The surface this binder covers on the DUF4468 domain-containing protein from Bacteroidota spans strands bearing both charges, a largely acidic helix face and neighbouring loops. The binder is a 63-residue minibinder with two helices. All structures and binding outcomes here come from computation, not measurement.

Target sequence: MKKIFQLLLVLCLPVAAHAQYFELTPDGFVNASDPSKKYVVLEFPDNDQKQAYDKVDQYFQSVTGKTYDVVRVPNDRISATATEKIEALAGIFKRPYDTQYTLTIRFKDGRIRIDAPSIDQMSAEDGKLRLYPTEPQKGVDAYFIFGKDGKVKNNPGKENLEEFFNDFVNEIIAVFKTSDGQDDDDDDW

Starting binder and first lead: QRERREILALVDRLMRRLRMRQRRMDERPRRGGRGREASDNAEFAVIRAYRYLRRIRFELLAQ

Predicted structure:
Amino acid sequence: MKKIFQLLLVLCLPVAAHAQYFELTPDGFVNASDPSKKYVVLEFPDNDQKQAYDKVDQYFQSVTGKTYDVVRVPNDRISATATEKIEALAGIFKRPYDTQYTLTIRFKDGRIRIDAPSIDQMSAEDGKLRLYPTEPQKGVDAYFIFGKDGKVKNNPGKENLEEFFNDFVNEIIAVFKTSDGQDDDDDDW
Amino acid sequence: QRERREILALVDRLMRRLRMRQRRMDERPRRGGRGREASDNAEFAVIRAYRYLRRIRFELLAQ
Repeated sequence: MKKIFQLLLVLCLPVAAHAQYFELTPDGFVNASDPSKKYVVLEFPDNDQKQAYDKVDQYFQSVTGKTYDVVRVPNDRISATATEKIEALAGIFKRPYDTQYTLTIRFKDGRIRIDAPSIDQMSAEDGKLRLYPTEPQKGVDAYFIFGKDGKVKNNPGKENLEEFFNDFVNEIIAVFKTSDGQDDDDDDW
Repeated sequence: QRERREILALVDRLMRRLRMRQRRMDERPRRGGRGREASDNAEFAVIRAYRYLRRIRFELLAQ
């Protein structure tokens, strides 16, 4: 048991070097490599449209400890909504914000498109605390990721949101790299 | 190959246990005052542990 944890911790060291696909800005998430785009495209040439759709659909049905509310356009698009607790600031204190988000994935032969994540709501303290992307010119009683000038006011919130959604992209890539498709017909029972 | 599948199964079991614990923590009334910081810190530890295991999992899946 302890040797397995030590091995797993060593394997975790490279995780910090994962590619950043999305960046959070005052205007929401954008493609980190091309901020004019609000999506990323991933190439999977060994998969046709239906195969790619089925893999992502299976991912959303099988995520450990999370239930996605999924809207499907067969073979064309999946829109999945869920909640996750994200650590962010409330003033000088850290709070776990219930973060409702929506992911949209679109499919074509040989590639998928992941739309920039939509953050629908962030709240803590049974809804008493709200966190929004950008402070409006008119003051409101809430917390913000970015100030009026576009500078980061809530760095833990920004970093943890980016990490969460970029982990999602990397997890999807891993789904496509498995050899799971080779076992469809060969159940030995 | 066999070792990798065994590690993935262990990681999946740990992730399920952490999500169950997180659900139990969500079901408790929120505390003010003295108990608040300890309760929040315990919740953050569960959240972070789950996220680390998720990364280990997709690293193992990707080879």

If only variants that improve binding are worth making, does D26I with R55N qualify? It doesn't; predicted binding falls sharply. D26 forms a salt bridge with target K85, while R55 pairs with target E163 and D167. The candidate cannot be placed reliably, plausibly because neutral side chains cannot replace those charge pairs, though neither mutation is tested alone.

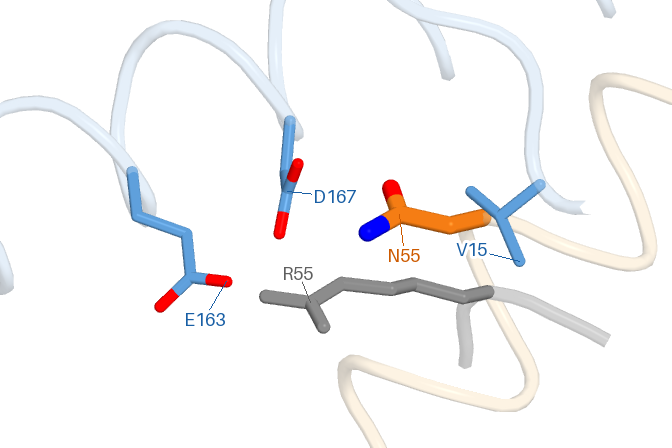
R55N, with the old side chain gray, the new one orange, and target V15, E163 and D167 blue. Dashes in these pictures mark polar contacts in a single prediction; the description keeps to bonds found in a majority of the models.

Is E43Y with L61E likely to hurt the interaction? Yes, the predicted loss is large. E43 rests against target K85 and P96, and L61 against target T178. No dependable complex emerges, so a bulky ring at 43 and a charge replacing leucine at 61 both remain suspects.

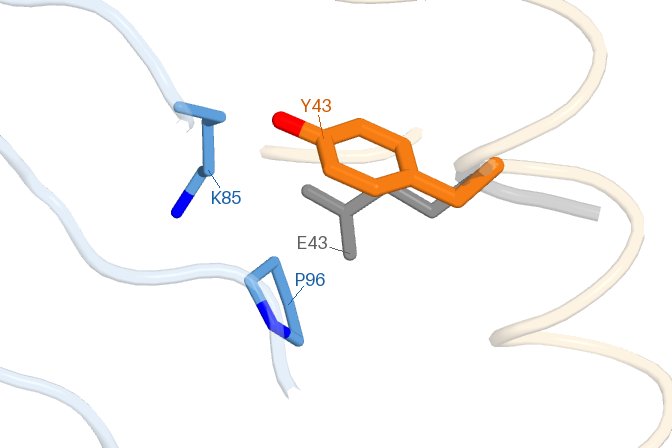
E43Y beside target K85 and P96.

Is binding preserved with R48E and R57M? No, it is predicted to be much reduced. R48 pairs with target E87 and R57 with target E171. The new placement is uncertain, but glutamate could repel the first acid, and methionine offers no charge to the second.

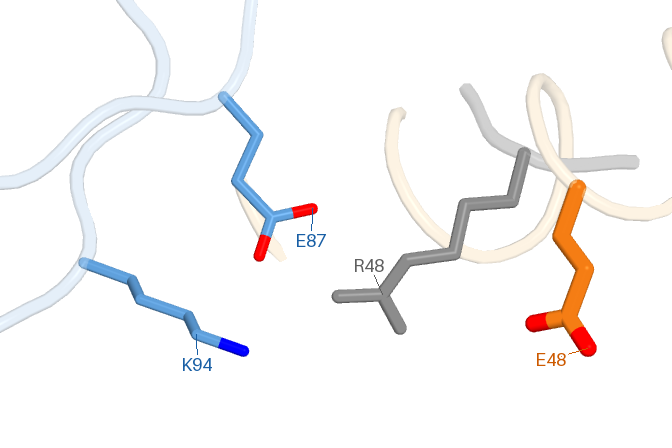
R48E laid onto the earlier pose, with target E87 and K94.

Should R16H count as a gain-of-binding mutation? No, its predicted effect is neutral. On the first helix, arginine lies against target T64, which histidine only grazes, while binder L10 picks up target L7. The arginine contact seems dispensable, and the starting design remains the current lead.

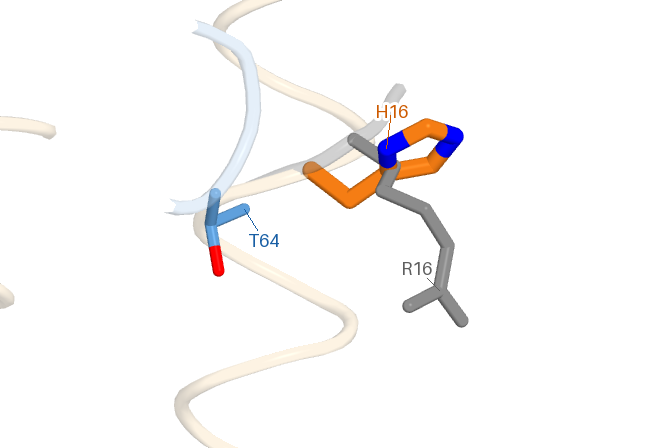
R16H beside target T64.

With a budget only for improvements, does S39R make the cut? It does; predicted binding rises, and this candidate becomes the current lead. Early in the second helix, neither serine nor arginine touches the target consistently. Elsewhere, binder R5 gains a salt bridge to target D186, and binder R19 a hydrogen bond to the backbone of target G65. The benefit may be indirect, as local contacts do not explain it.

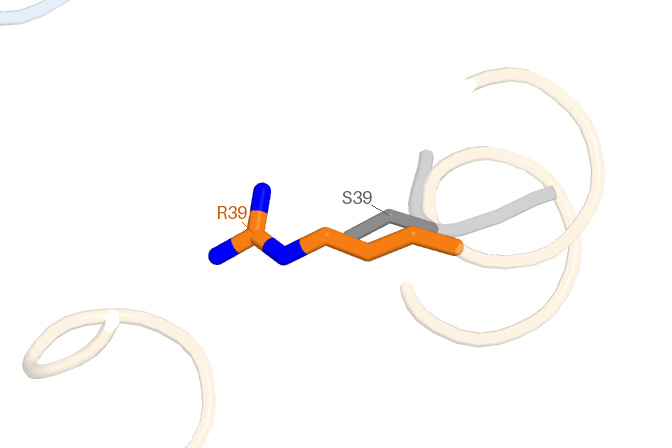
S39R, with no target residue near enough to draw.

Would D26P with F44L harm the interaction? Yes, it is expected to weaken. Proline gives up the salt bridge from D26 to target K85 and may also distort the first helix. Leucine keeps phenylalanine's contacts with target E87, K94, R95 and P96. That casts suspicion on D26P, without isolating it.

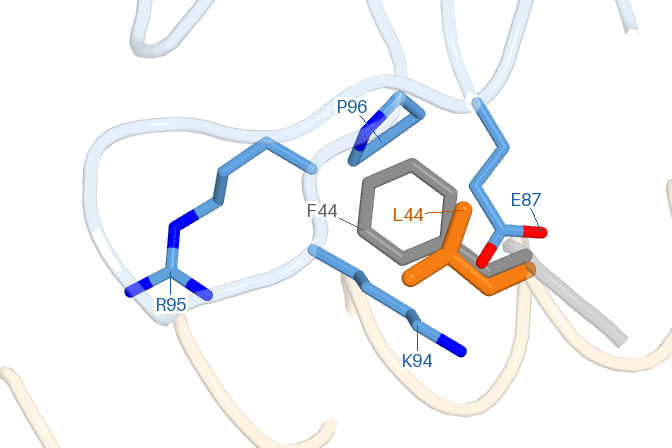
F44L with target E87, K94, R95 and P96, the old binder laid onto the new pose.

Does binding hold up in the R54M variant? No, computed binding is reduced. Methionine still lies against target D167 and E171, but lacks arginine's salt bridge to E171 and its hydrogen bond to the backbone of target F164. Binder R51 also loses its pairing with target E163. This acidic helix appears to reward charge beyond simple packing.

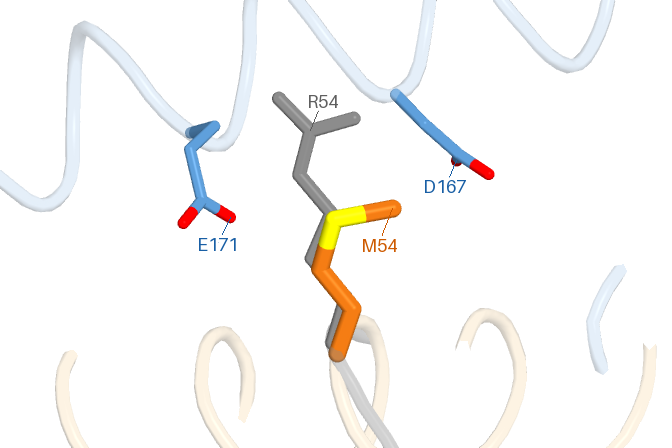
R54M with target D167 and E171, the old binder laid onto the new pose.

Is Q22E a gain-of-binding mutation? No, it loses predicted binding. Glutamine and glutamate both lean on target K85 from the first helix, but the added charge yields no salt bridge. Binder R19 loses its hydrogen bond to target G65, though the contacts leave the cause unclear.

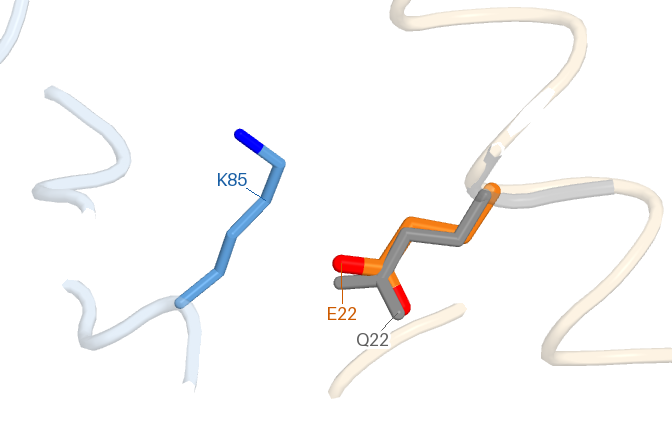
Q22E with target K85, the old binder laid onto the new pose.

If a candidate must improve binding to earn a place, does A62L earn one? Yes, modelled binding goes up, and it joins S39R in the current lead. Near the end of the second helix, alanine touches target A174, whereas leucine also reaches target I173. Binder L61 gains contact with A174 too. Fuller coverage of this nonpolar patch probably helps, even though the R5 and R19 bonds that arrived with S39R disappear.

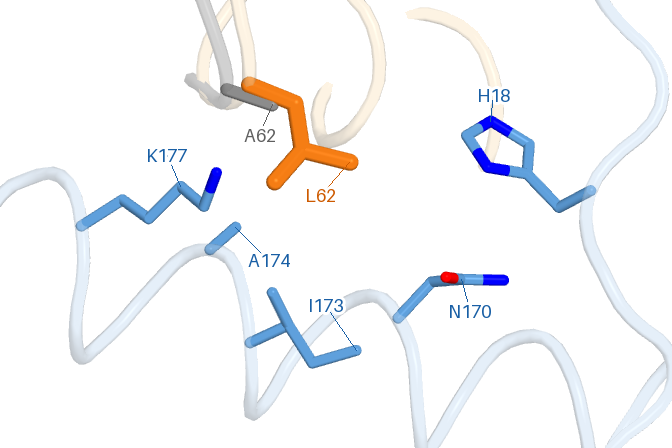
A62L with target H18, N170, I173, A174 and K177, the old binder laid onto the new pose.

Could you say whether P29Y is likely to hurt the interaction? Yes, it is predicted to hurt. Proline in the binder's connecting loop makes no lasting target contact, and tyrosine merely brushes target E125 and D126. The mutation may trade useful loop stiffness for very little packing.

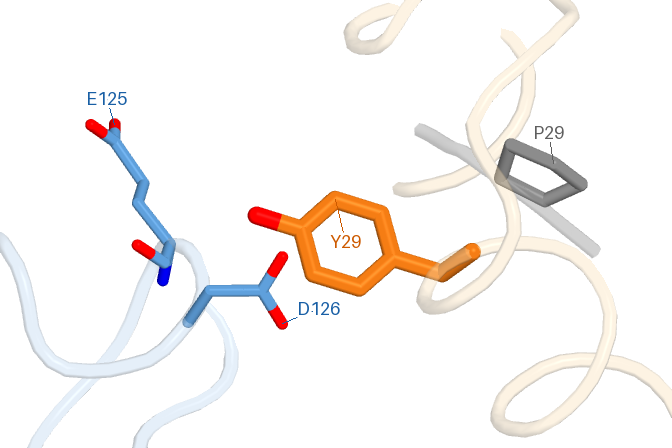
P29Y near target E125 and D126.

Is binding preserved with F44L and F58I? It is preserved and improved in the prediction, so both mutations enter the current lead. L44 covers the same target strand residues as phenylalanine. I58 keeps target H18, D167 and E171 but lets go of N170. Smaller aliphatic side chains may fit these surfaces more comfortably than rings, but the contacts do not establish why, and neither mutation can take the credit alone.

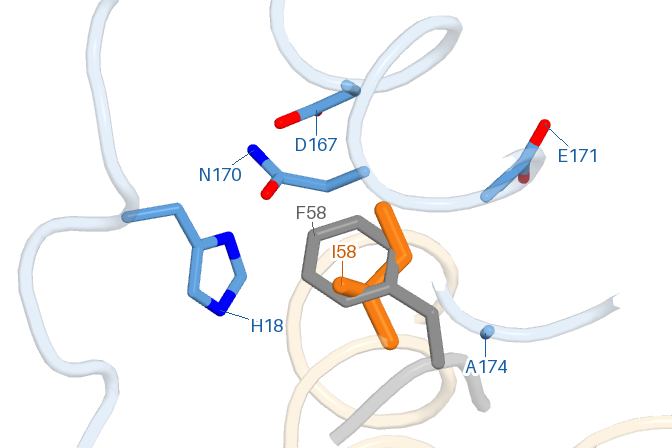
F58I among target H18, D167, N170, E171 and A174.

On this new background, should Q22E be considered a gain? No, predicted binding is about level. Glutamine rests on target K85, while glutamate only skims it, again without a salt bridge. The same mutation can thus fare differently in different leads, and a nearby opposite charge guarantees no benefit.

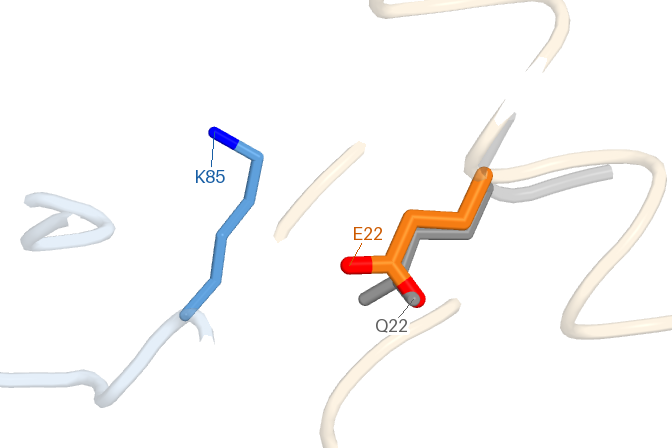
Q22E beside target K85.

When only stronger binding justifies the cost, does Q1S with E59D qualify? It doesn't; computed binding is flat. Position 1 has no persistent target contact either way. E59 lightly touches the target loop at P14, V15, A16 and H18, whereas aspartate hydrogen-bonds to H18 and the A16 backbone. Binder Q22 meanwhile loses target K85, so gains and losses may cancel.

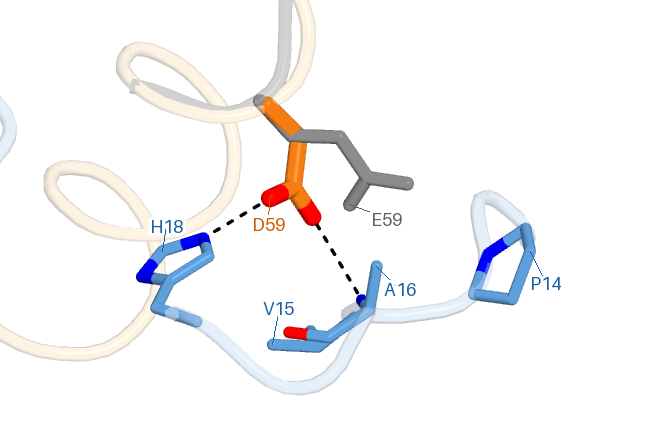
E59D beside target P14, V15, A16 and H18.

Is L8I with R51K likely to damage the interaction? No, it is expected to stay much the same. Neither side chain at position 8 engages the target steadily. Lysine retains arginine's hydrogen bond to target N160 and salt bridge to target E163, suggesting that either positive residue serves.

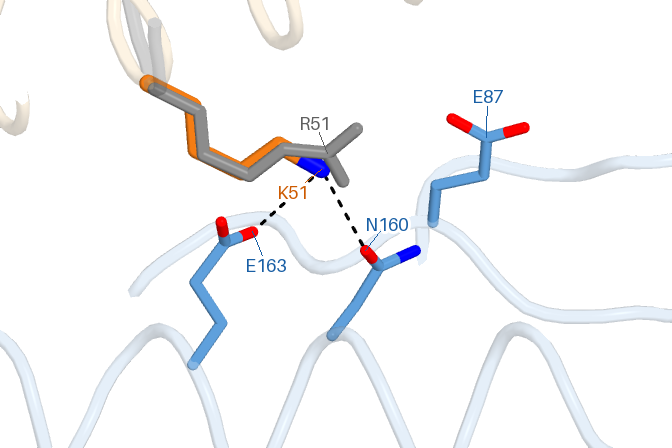
R51K with target E87, N160 and E163.

Does binding survive R36W with Q63N? Yes, the prediction leaves it essentially intact. R36 pairs with target D126 but sits close to the positive target R95. Tryptophan removes both attraction and repulsion, lying against target F93 and R95. At the binder's tip, N63 lacks the hydrogen bond from Q63's backbone to target K177. These effects may offset one another.

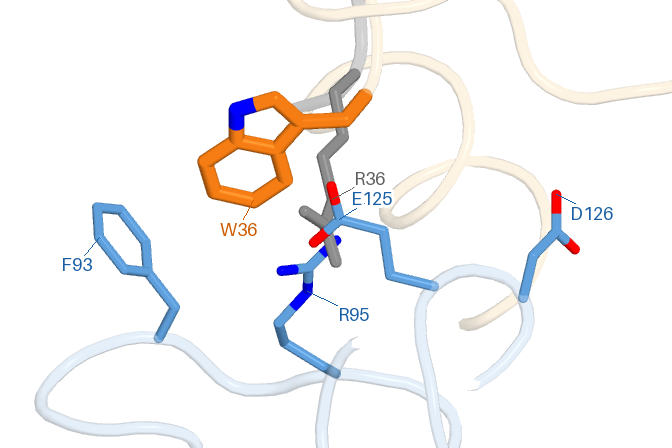
R36W with target F93, R95, E125 and D126.

Should L61I be classed as a gain-of-binding mutation? No, it is modelled as neutral, and the current lead stands. Isoleucine keeps leucine's contact with target A174, adds target T178, and hydrogen-bonds through its backbone to target K177. Extra contacts need not mean a better prediction.

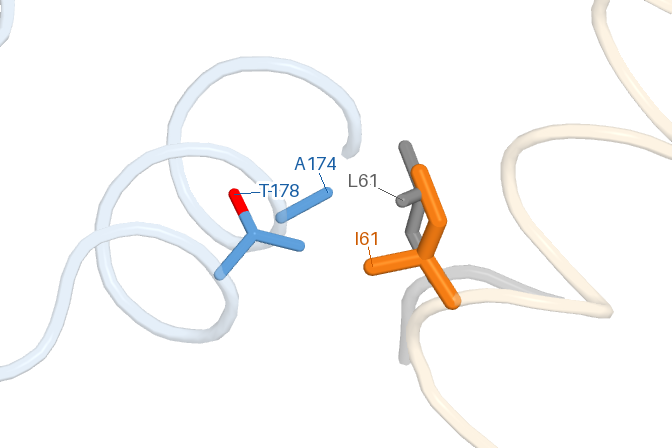
L61I beside target A174 and T178.

The best design overall carries S39R, F44L, F58I and A62L. Its predicted binding is far better than the starting design's, and its interface is modelled with confidence.

Final binder: QRERREILALVDRLMRRLRMRQRRMDERPRRGGRGREARDNAELAVIRAYRYLRRIRIELLLQ

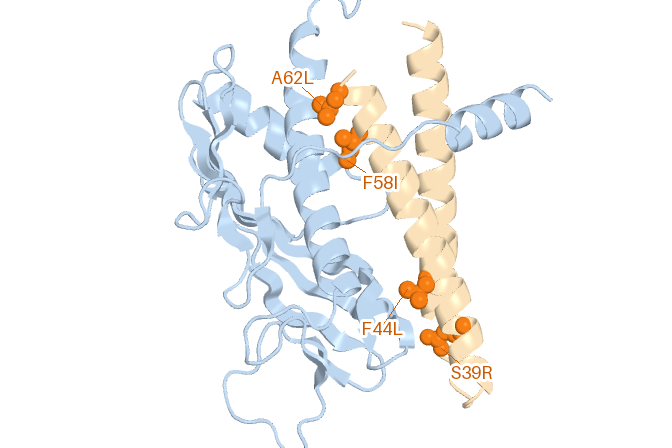
The whole final complex, with the target pale blue, the binder pale orange and side chains that differ from the start as orange spheres.

Against this target, the predictions favor a second helix that presents positive side chains to the target's acids: binder R48 to E87, R51 to E163, R54 to E171 and R55 to D167. The evidence is most direct for R54, and lysine appears acceptable at 51. Binder acids D26, D40 and E43 complement target K85 and R95.

They also favor aliphatic packing, with leucine at 62 over target I173 and A174, leucine or isoleucine at 61, and L44 together with I58. Arginine at 39 is preferred to serine for reasons still unclear. They argue against neutralizing or reversing the charges that face the target's acids, and against tyrosine at loop position 29 or glutamate at 22. Replacing D26, or introducing Y43 or E61, also looks risky, although that evidence comes only from paired mutations.